# Mutating a minibinder against a lipoyl-binding domain

The target is a lipoyl-binding domain-containing protein from Eubacteriales.

Target sequence: MEFNYDKFAFRVKEYYLYHQDECWVKQEENGLVTVGITDYMQKTGGDVAFVELLEAGAAVKQGGEMGSMETIKTTMTLVAPVSGVIKEVNGALEDEPQQINQDPYGSGWIYKIEPADLAGAKQALMDAKTYFPLMEEKIKNEMTK

Starting binder: SLSPEEVRELYEIHREIVARFKEMIREAAESGEFEKARKLSAGLAYIIEKFRELMEEVARQAQ

Co-folded model of the target and the binder:
Amino acid sequence: MEFNYDKFAFRVKEYYLYHQDECWVKQEENGLVTVGITDYMQKTGGDVAFVELLEAGAAVKQGGEMGSMETIKTTMTLVAPVSGVIKEVNGALEDEPQQINQDPYGSGWIYKIEPADLAGAKQALMDAKTYFPLMEEKIKNEMTK
Amino acid sequence: SLSPEEVRELYEIHREIVARFKEMIREAAESGEFEKARKLSAGLAYIIEKFRELMEEVARQAQ
């Protein structure tokens, strides 16, 4: 799914889930979820120069902080889309944080999390069809300011 | 095309980000976190490069 505004194409991955604070969730076959930031968040936040991430074994709560990024524009807080325990951290991001900008839904993934209650977490998550029009409205509102 | 005020805002944001990185580098070094200081220094160099590229693009659009 793609929304074009001015010179930018904003992409949304079908079959991912989305949290209101712009993290996506991919449900994996092994019971883990993979998480990262949306294409909208990386485009509006700017080029990522440094990340400060939690380590494997850390517990996170849905809606709580799970790290931060420093961009050419600002500091961005990473908000956990599910509660659980971090099982894996994308080690490439320490040396190449720009993968978050280049491929936010693929190689720019940030954590793999073992969810505490995935079914419960989904009550606060949106599918792509629900998320997409909300993203469009945010883009239109930002472009009029 | 950006207004003169918007261009000034970009320089102010850039100056603030550079200052924050320099502070983070100093703090990491003082705490003995030398690998963190090194990664922050690489990030600062990247920020300076990306801002230069941005301002070159802004200049091209003003033509």

Every structure and binding effect here is computed, so each is a plausible guess rather than a measurement.

## 1. Ile17Arg/Met24Lys

On the binder's first helix, Ile17 rests against target Lys73 and Thr74, and Met24 against target Glu70. If Ile17Arg/Met24Lys were the only difference, would binding remain the same?

Prediction: No, it would be expected to decrease sharply. No reliable pose emerges. Losing two hydrophobic side chains may hurt, but their effects cannot be separated. The starting binder remains the working design.

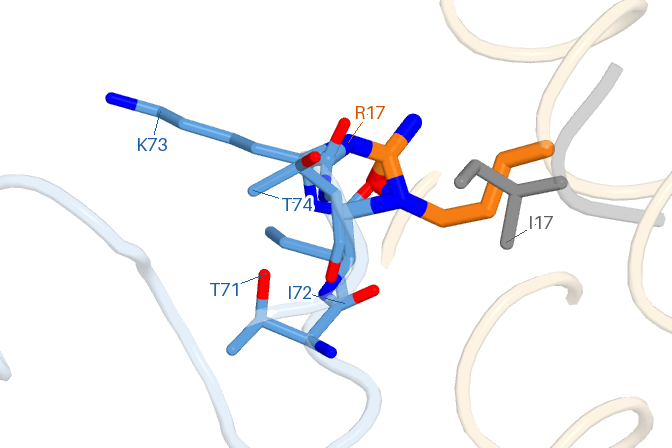
Ile17Arg, with the old side chain gray, the new one orange, and target Thr71 through Thr74 blue. Throughout, dashed lines are the polar contacts of just the one model drawn; the text goes by what most predictions agree on, which may be fewer bonds.

## 2. Met24Phe

How does predicted affinity change when Met24Phe alone replaces the methionine lying against target Glu70?

Prediction: It falls steeply. The mutant cannot be placed with confidence, perhaps because a rigid ring fits poorly where a flexible chain sits.

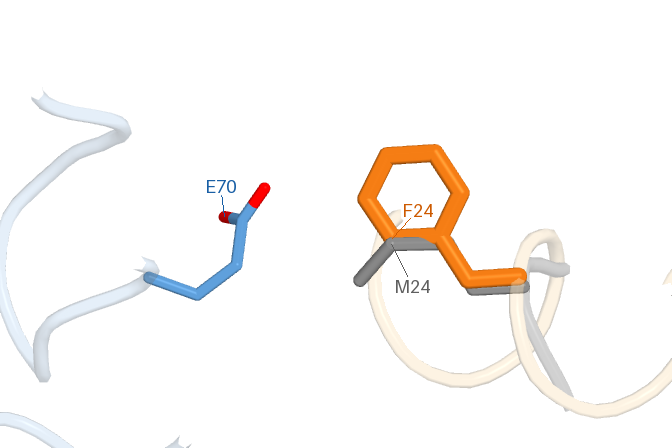
Met24Phe, overlaid on the earlier pose beside target Glu70.

## 3. Ile13Gln

Suppose we introduce Ile13Gln, where the first helix touches target Lys73. What happens to binding?

Prediction: Modelled binding decreases. The glutamine finds no lasting partner, and binder Ile17 also loses target Lys73. Binder Tyr46 reaches target Gln98, and binder Lys50 trades packing for a salt bridge with target Asp47, apparently without making up the loss.

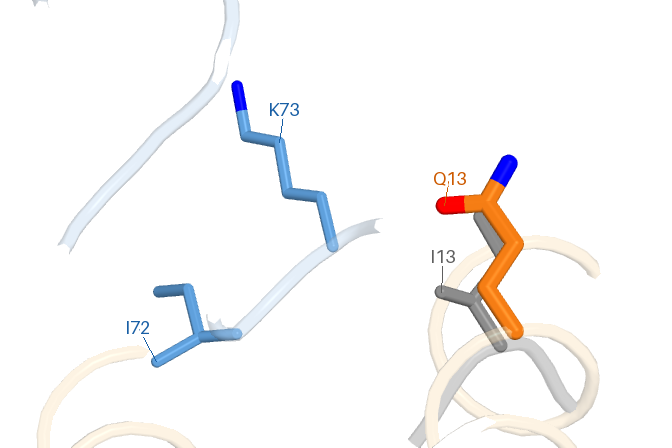
Ile13Gln near target Ile72 and Lys73.

## 4. Ile17Glu/Phe21His

Binder Ile17 meets target Lys73 and Thr74, while Phe21, a helical turn along, meets target Phe50 and Glu70. Would binding remain the same with Ile17Glu/Phe21His?

Prediction: No, a large decrease is expected. The pose becomes uncertain. Both mutations make a hydrophobic face more polar, which may undermine its packing.

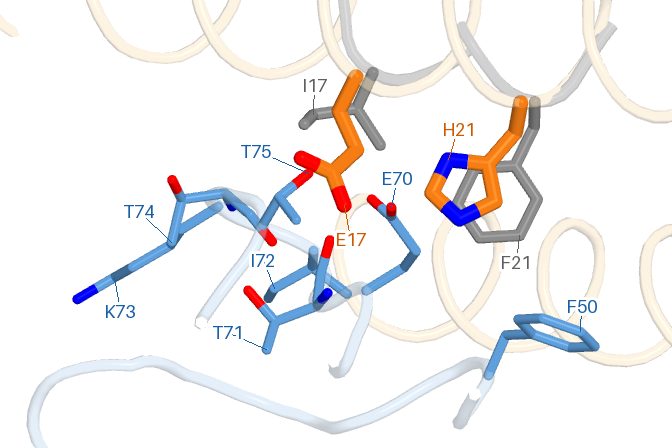
Ile17Glu/Phe21His, overlaid on the earlier pose near target Phe50 and Glu70 through Thr75.

## 5. Arg20Met

Binder Arg20 forms a salt bridge with target Glu70 and a hydrogen bond with target Thr75. What does Arg20Met do to predicted affinity?

Prediction: It drops greatly. There is no convincing pose, probably because uncharged methionine cannot reproduce those polar links.

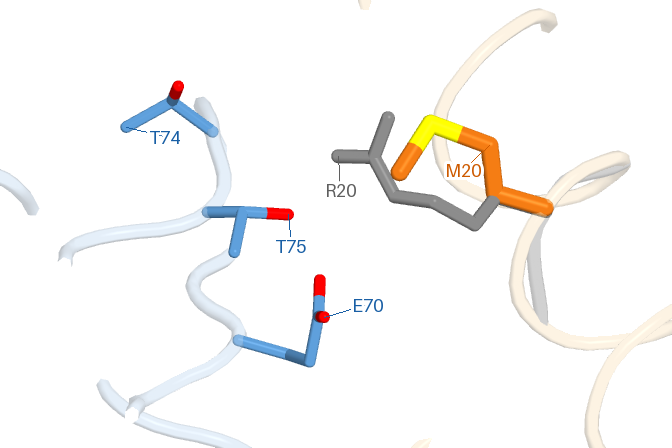
Arg20Met, overlaid on the earlier pose near target Glu70 and Thr75.

## 6. Leu40Trp/Gly43Glu

On the binder's second helix, Leu40 leans on target Phe50, and Gly43 grazes target Ala49. What happens if we introduce Leu40Trp/Gly43Glu?

Prediction: Computed binding weakens greatly. The binder's placement is unresolved, and either larger side chain could be crowding the target.

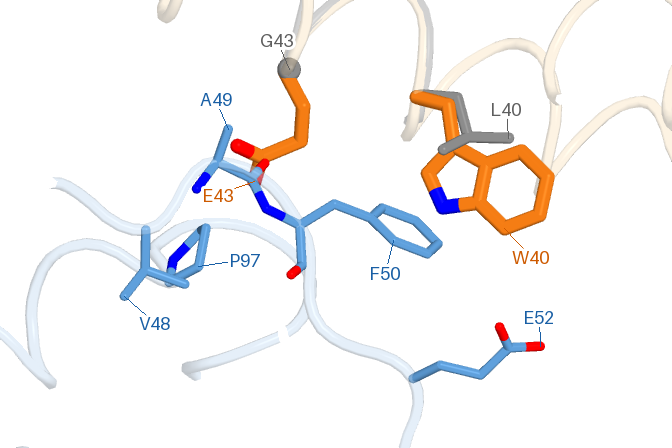
Leu40Trp/Gly43Glu, overlaid on the earlier pose near target Ala49 and Phe50.

## 7. Ile13Trp/Ile17Gln

Both binder isoleucines touch target Lys73, and Ile17 also touches target Thr74. With only Ile13Trp/Ile17Gln changed, would binding hold?

Prediction: No, it would be expected to decrease. The tryptophan covers target Ile72 through Thr74, and the glutamine hydrogen-bonds to target Glu70 and the Thr71 backbone. Other contacts appear too, but losses, including binder Arg20's bond to target Thr75, may outweigh them.

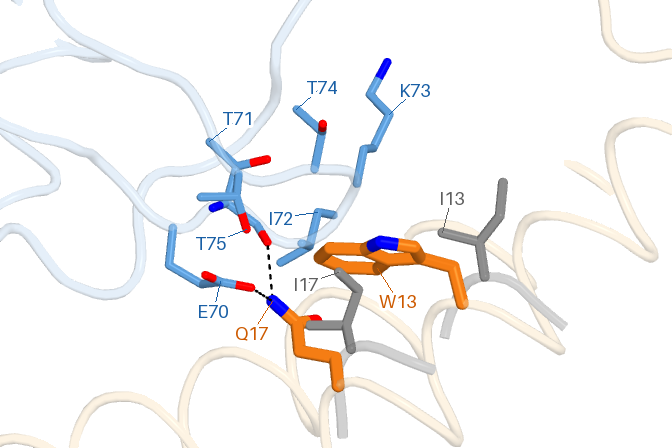
Ile13Trp/Ile17Gln beside target Glu70 through Thr75.

## 8. Leu40Phe/Gln61Asp

Binder Leu40 contacts target Phe50, while Gln61, near the binder's end, only brushes target Lys7. How does predicted affinity respond to Leu40Phe/Gln61Asp?

Prediction: It falls sharply. No dependable pose remains. As with tryptophan, a ring at position 40 may be too bulky, though neither is tested alone.

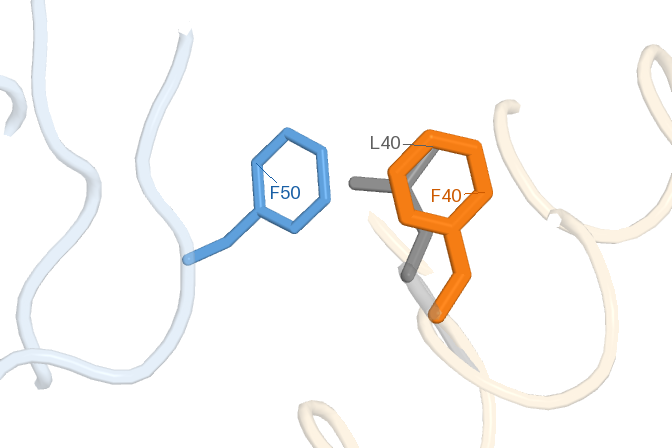
Leu40Phe beside target Phe50.

## 9. Tyr46Ser

Suppose Tyr46Ser replaces the second-helix ring lying against target Asp47 and Ala49. What happens to binding?

Prediction: Modelled binding decreases greatly. The mutant has no clear docking position, plausibly because serine supplies too little packing surface.

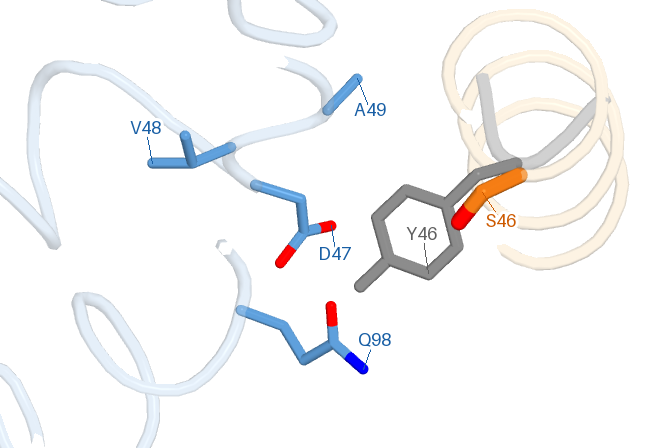
Tyr46Ser, overlaid on the earlier pose near target Asp47, Ala49 and Gln98.

## 10. Lys36Arg/Ile47Trp

Binder Lys36 touches target Phe50 and pairs with target Glu52; binder Ile47 sits against target Ala49 and Ile72. Would Lys36Arg/Ile47Trp leave binding unchanged?

Prediction: No, expected binding is far weaker. The arrangement is uncertain. Since arginine keeps the charge, tryptophan's bulk is the likelier cause, but that is unproven.

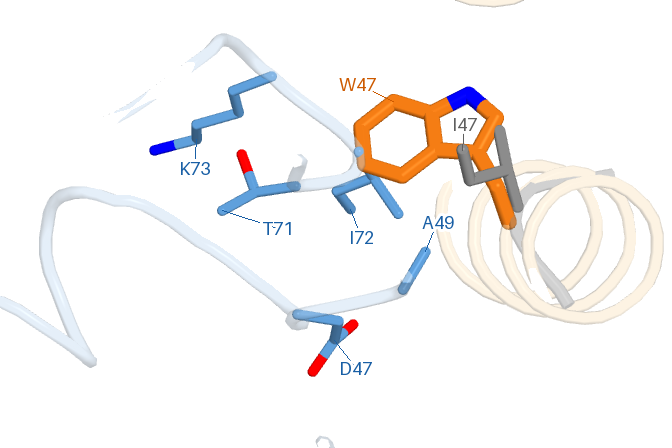
Ile47Trp, overlaid on the earlier pose near target Ala49 and Ile72.

## 11. Lys39Tyr/Gly43Val

Binder Lys39 contacts target Phe50 and pairs with target Glu94, while binder Gly43 skims target Ala49. What change in predicted affinity follows Lys39Tyr/Gly43Val?

Prediction: It plunges. No trustworthy complex emerges, which could reflect lost charge pairing, crowding at the glycine site, or both.

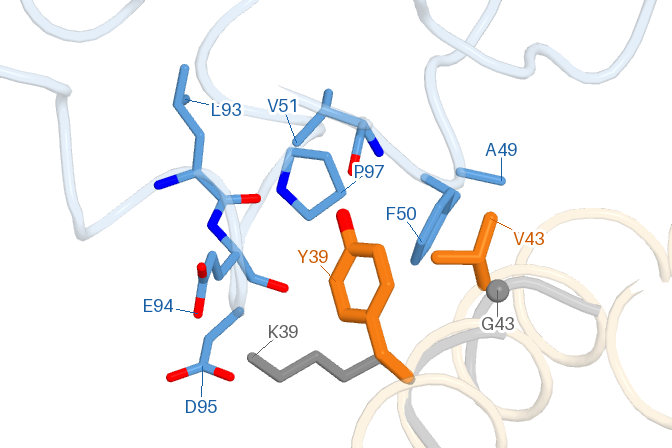
Lys39Tyr/Gly43Val, overlaid on the earlier pose near target Ala49, Phe50 and Glu94.

## 12. Ile13Met/Arg20Met

Binder Ile13 touches target Lys73, and binder Arg20 holds target Glu70 and Thr75. What happens if we make Ile13Met/Arg20Met?

Prediction: Computed binding decreases steeply. The pose is again unreliable. Arg20Met does this alone, so losing the arginine may be explanation enough.

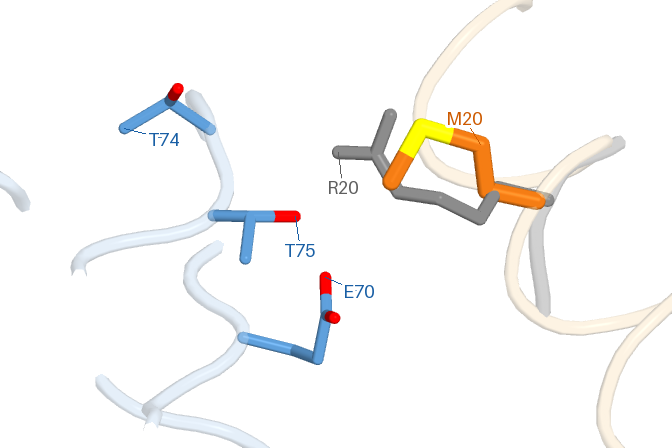
Arg20Met, overlaid on the earlier pose near target Glu70, Thr74 and Thr75.

## 13. Met24Leu

If Met24Leu, at the contact with target Glu70, were the only difference from the working design, would binding remain the same?

Prediction: No, it would be expected to fall greatly. Leucine still touches target Glu70, while binder Tyr46 gains target Gln98 and binder Lys50 loses target Asp47. These modest changes do not explain so large a drop.

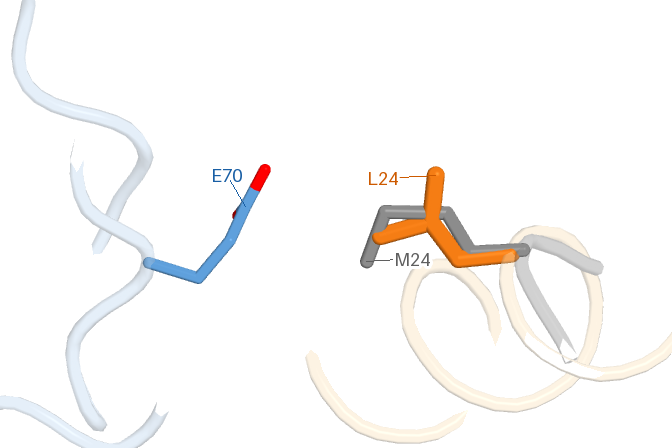
Met24Leu beside target Glu70.

## 14. Arg20Lys/Met24Gln

Binder Arg20 bonds with target Glu70 and Thr75, and binder Met24 rests on that same glutamate. How does Arg20Lys/Met24Gln change predicted affinity?

Prediction: It falls. Lysine keeps both polar links, but glutamine hardly reaches target Glu70. Binder Ile13 and Lys50 also lose their contacts, so looser packing may be responsible.

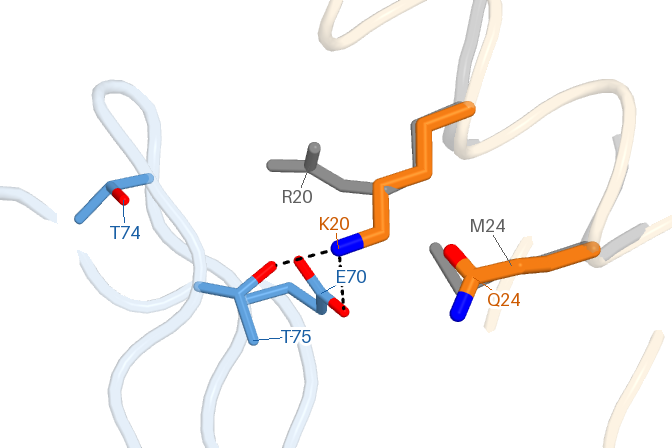
Arg20Lys/Met24Gln near target Glu70, Thr74 and Thr75.

## 15. Lys36Ala/Lys39Arg

Binder Lys36 and Lys39 both touch target Phe50 and pair with target Glu52 and Glu94, respectively. What happens when we introduce Lys36Ala/Lys39Arg?

Prediction: Modelled binding drops sharply. No credible pose results. Alanine cannot form a salt bridge, a likely cost, though the arginine may also contribute.

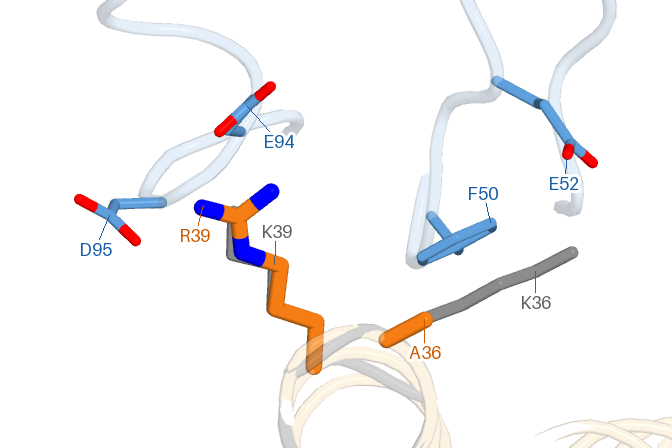
Lys36Ala/Lys39Arg, overlaid on the earlier pose near target Phe50, Glu52 and Glu94.

## 16. Met24Arg

The working design is still the starting binder, with Met24 against target Glu70. If Met24Arg were the only difference, would binding remain the same?

Prediction: No, it would be expected to increase. The binder shifts, and the arginine forms a salt bridge with target Asp95 and a hydrogen bond to the target's Glu94 backbone. Binder Leu10, Ile13 and Ile17 now meet target Lys73, Ile72 and Ala49, respectively, while binder Arg20 releases target Thr75. Reaching the acidic patch probably favors this new arrangement. The mutant becomes the working design.

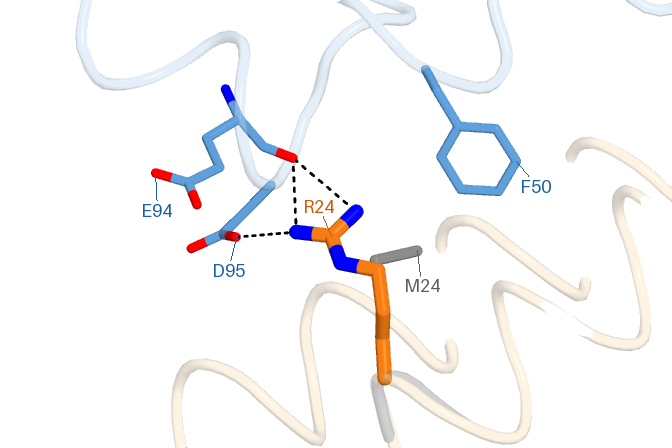
Met24Arg near target Phe50, Glu94 and Asp95, with the old binder overlaid on the new pose.

## 17. Ile13Arg/Arg24Val

Binder Ile13 now touches target Ile72, and binder Arg24 holds target Glu94 and Asp95. What does Ile13Arg/Arg24Val do to predicted affinity?

Prediction: It rises. Binder Arg13 forms a salt bridge with target Glu70, lies along target Ile72 through Thr74, and hydrogen-bonds to that threonine's backbone. The valine only grazes target Phe50, and binder Leu40 gains target Asp95. The new arginine's network likely offsets the links lost at position 24, although neither mutation is isolated. Both enter the working design.

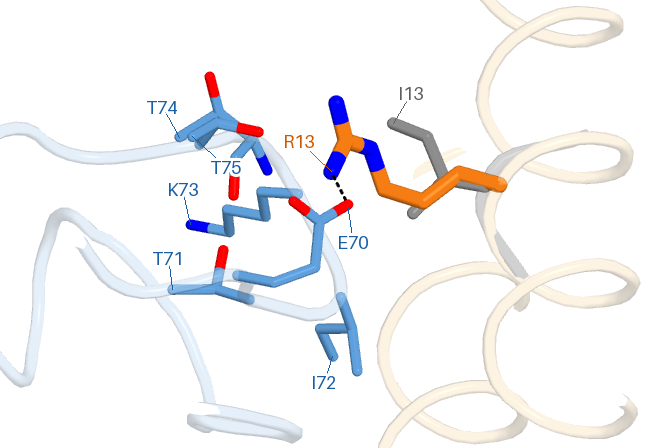
Ile13Arg beside target Glu70 through Thr75.

## 18. Leu40Thr/Lys50Glu

Binder Leu40 rests on target Asp95, and binder Lys50 on target Asp47. Suppose we introduce Leu40Thr/Lys50Glu: what happens to binding?

Prediction: Computed binding decreases greatly. Threonine makes no consistent contact, and glutamate puts a negative charge against target Asp47. Repulsion and lost packing may both count, despite a new bond from binder Arg13 to the target's Thr71 backbone.

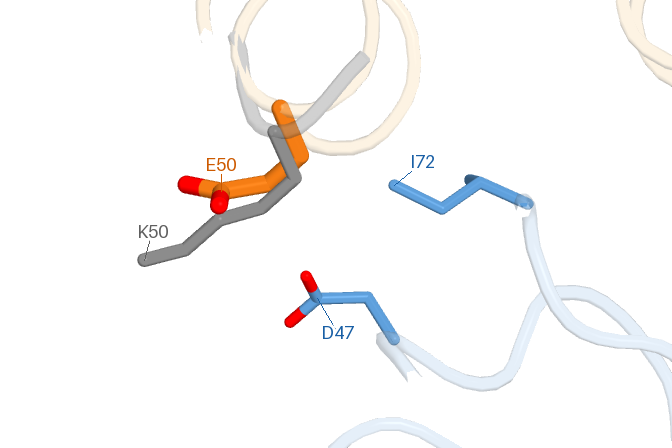
Lys50Glu near target Asp47 and Ile72.

## 19. Tyr46Phe

Binder Tyr46 hydrogen-bonds to target Asp47 and lies against it and target Gln98. With Tyr46Phe as the only change, would binding remain the same?

Prediction: Yes, it is expected to stay about the same. Phenylalanine loses the hydrogen bond and only brushes target Asp47, Gln98 and Gln102. Taken with serine's result in the starting binder, this suggests the ring matters more than the hydroxyl. The working design keeps tyrosine.

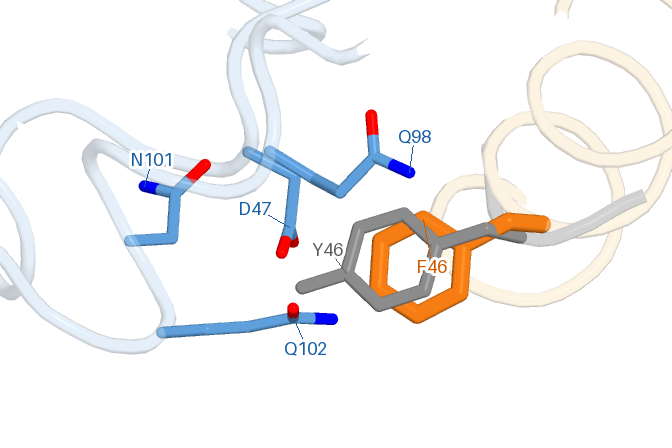
Tyr46Phe near target Asp47, Gln98 and Gln102.

## What this target wants

The best design carries Ile13Arg/Met24Val relative to the start, with far better predicted binding and a confidently modelled interface.

Final binder: SLSPEEVRELYERHREIVARFKEVIREAAESGEFEKARKLSAGLAYIIEKFRELMEEVARQAQ

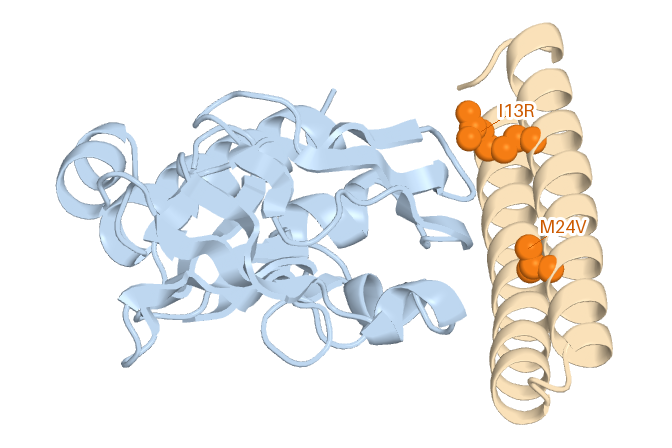
The final complex, with the target pale blue, the binder pale orange, and side chains that differ from the start as orange spheres.

The predictions favor positive binder side chains facing the target's acids: Arg13 at Glu70, Arg20 at Glu52 in the final pose, Lys36 at Glu94, Lys39 at Asp95 and Glu96, and Lys50 at Asp47. They also favor hydrophobic cover, with binder Ile17, Phe21 and Ile47 over the target's Ala49 and Phe50 patch, and binder Leu10 and Leu54 by target Lys73. Binder position 46 suits an aromatic ring, with or without a hydroxyl.

Binder position 24 depends on context: arginine helps alone, valine works alongside Arg13, and leucine and phenylalanine fare badly in the starting design. The predictions disfavor removing the charge at binder position 20 or shrinking position 46 to serine. On the weaker evidence of paired mutations, they also disfavor polar replacements for binder Ile17, replacing Leu40, adding bulk at Gly43 or Ile47, and placing an acid beside target Asp47.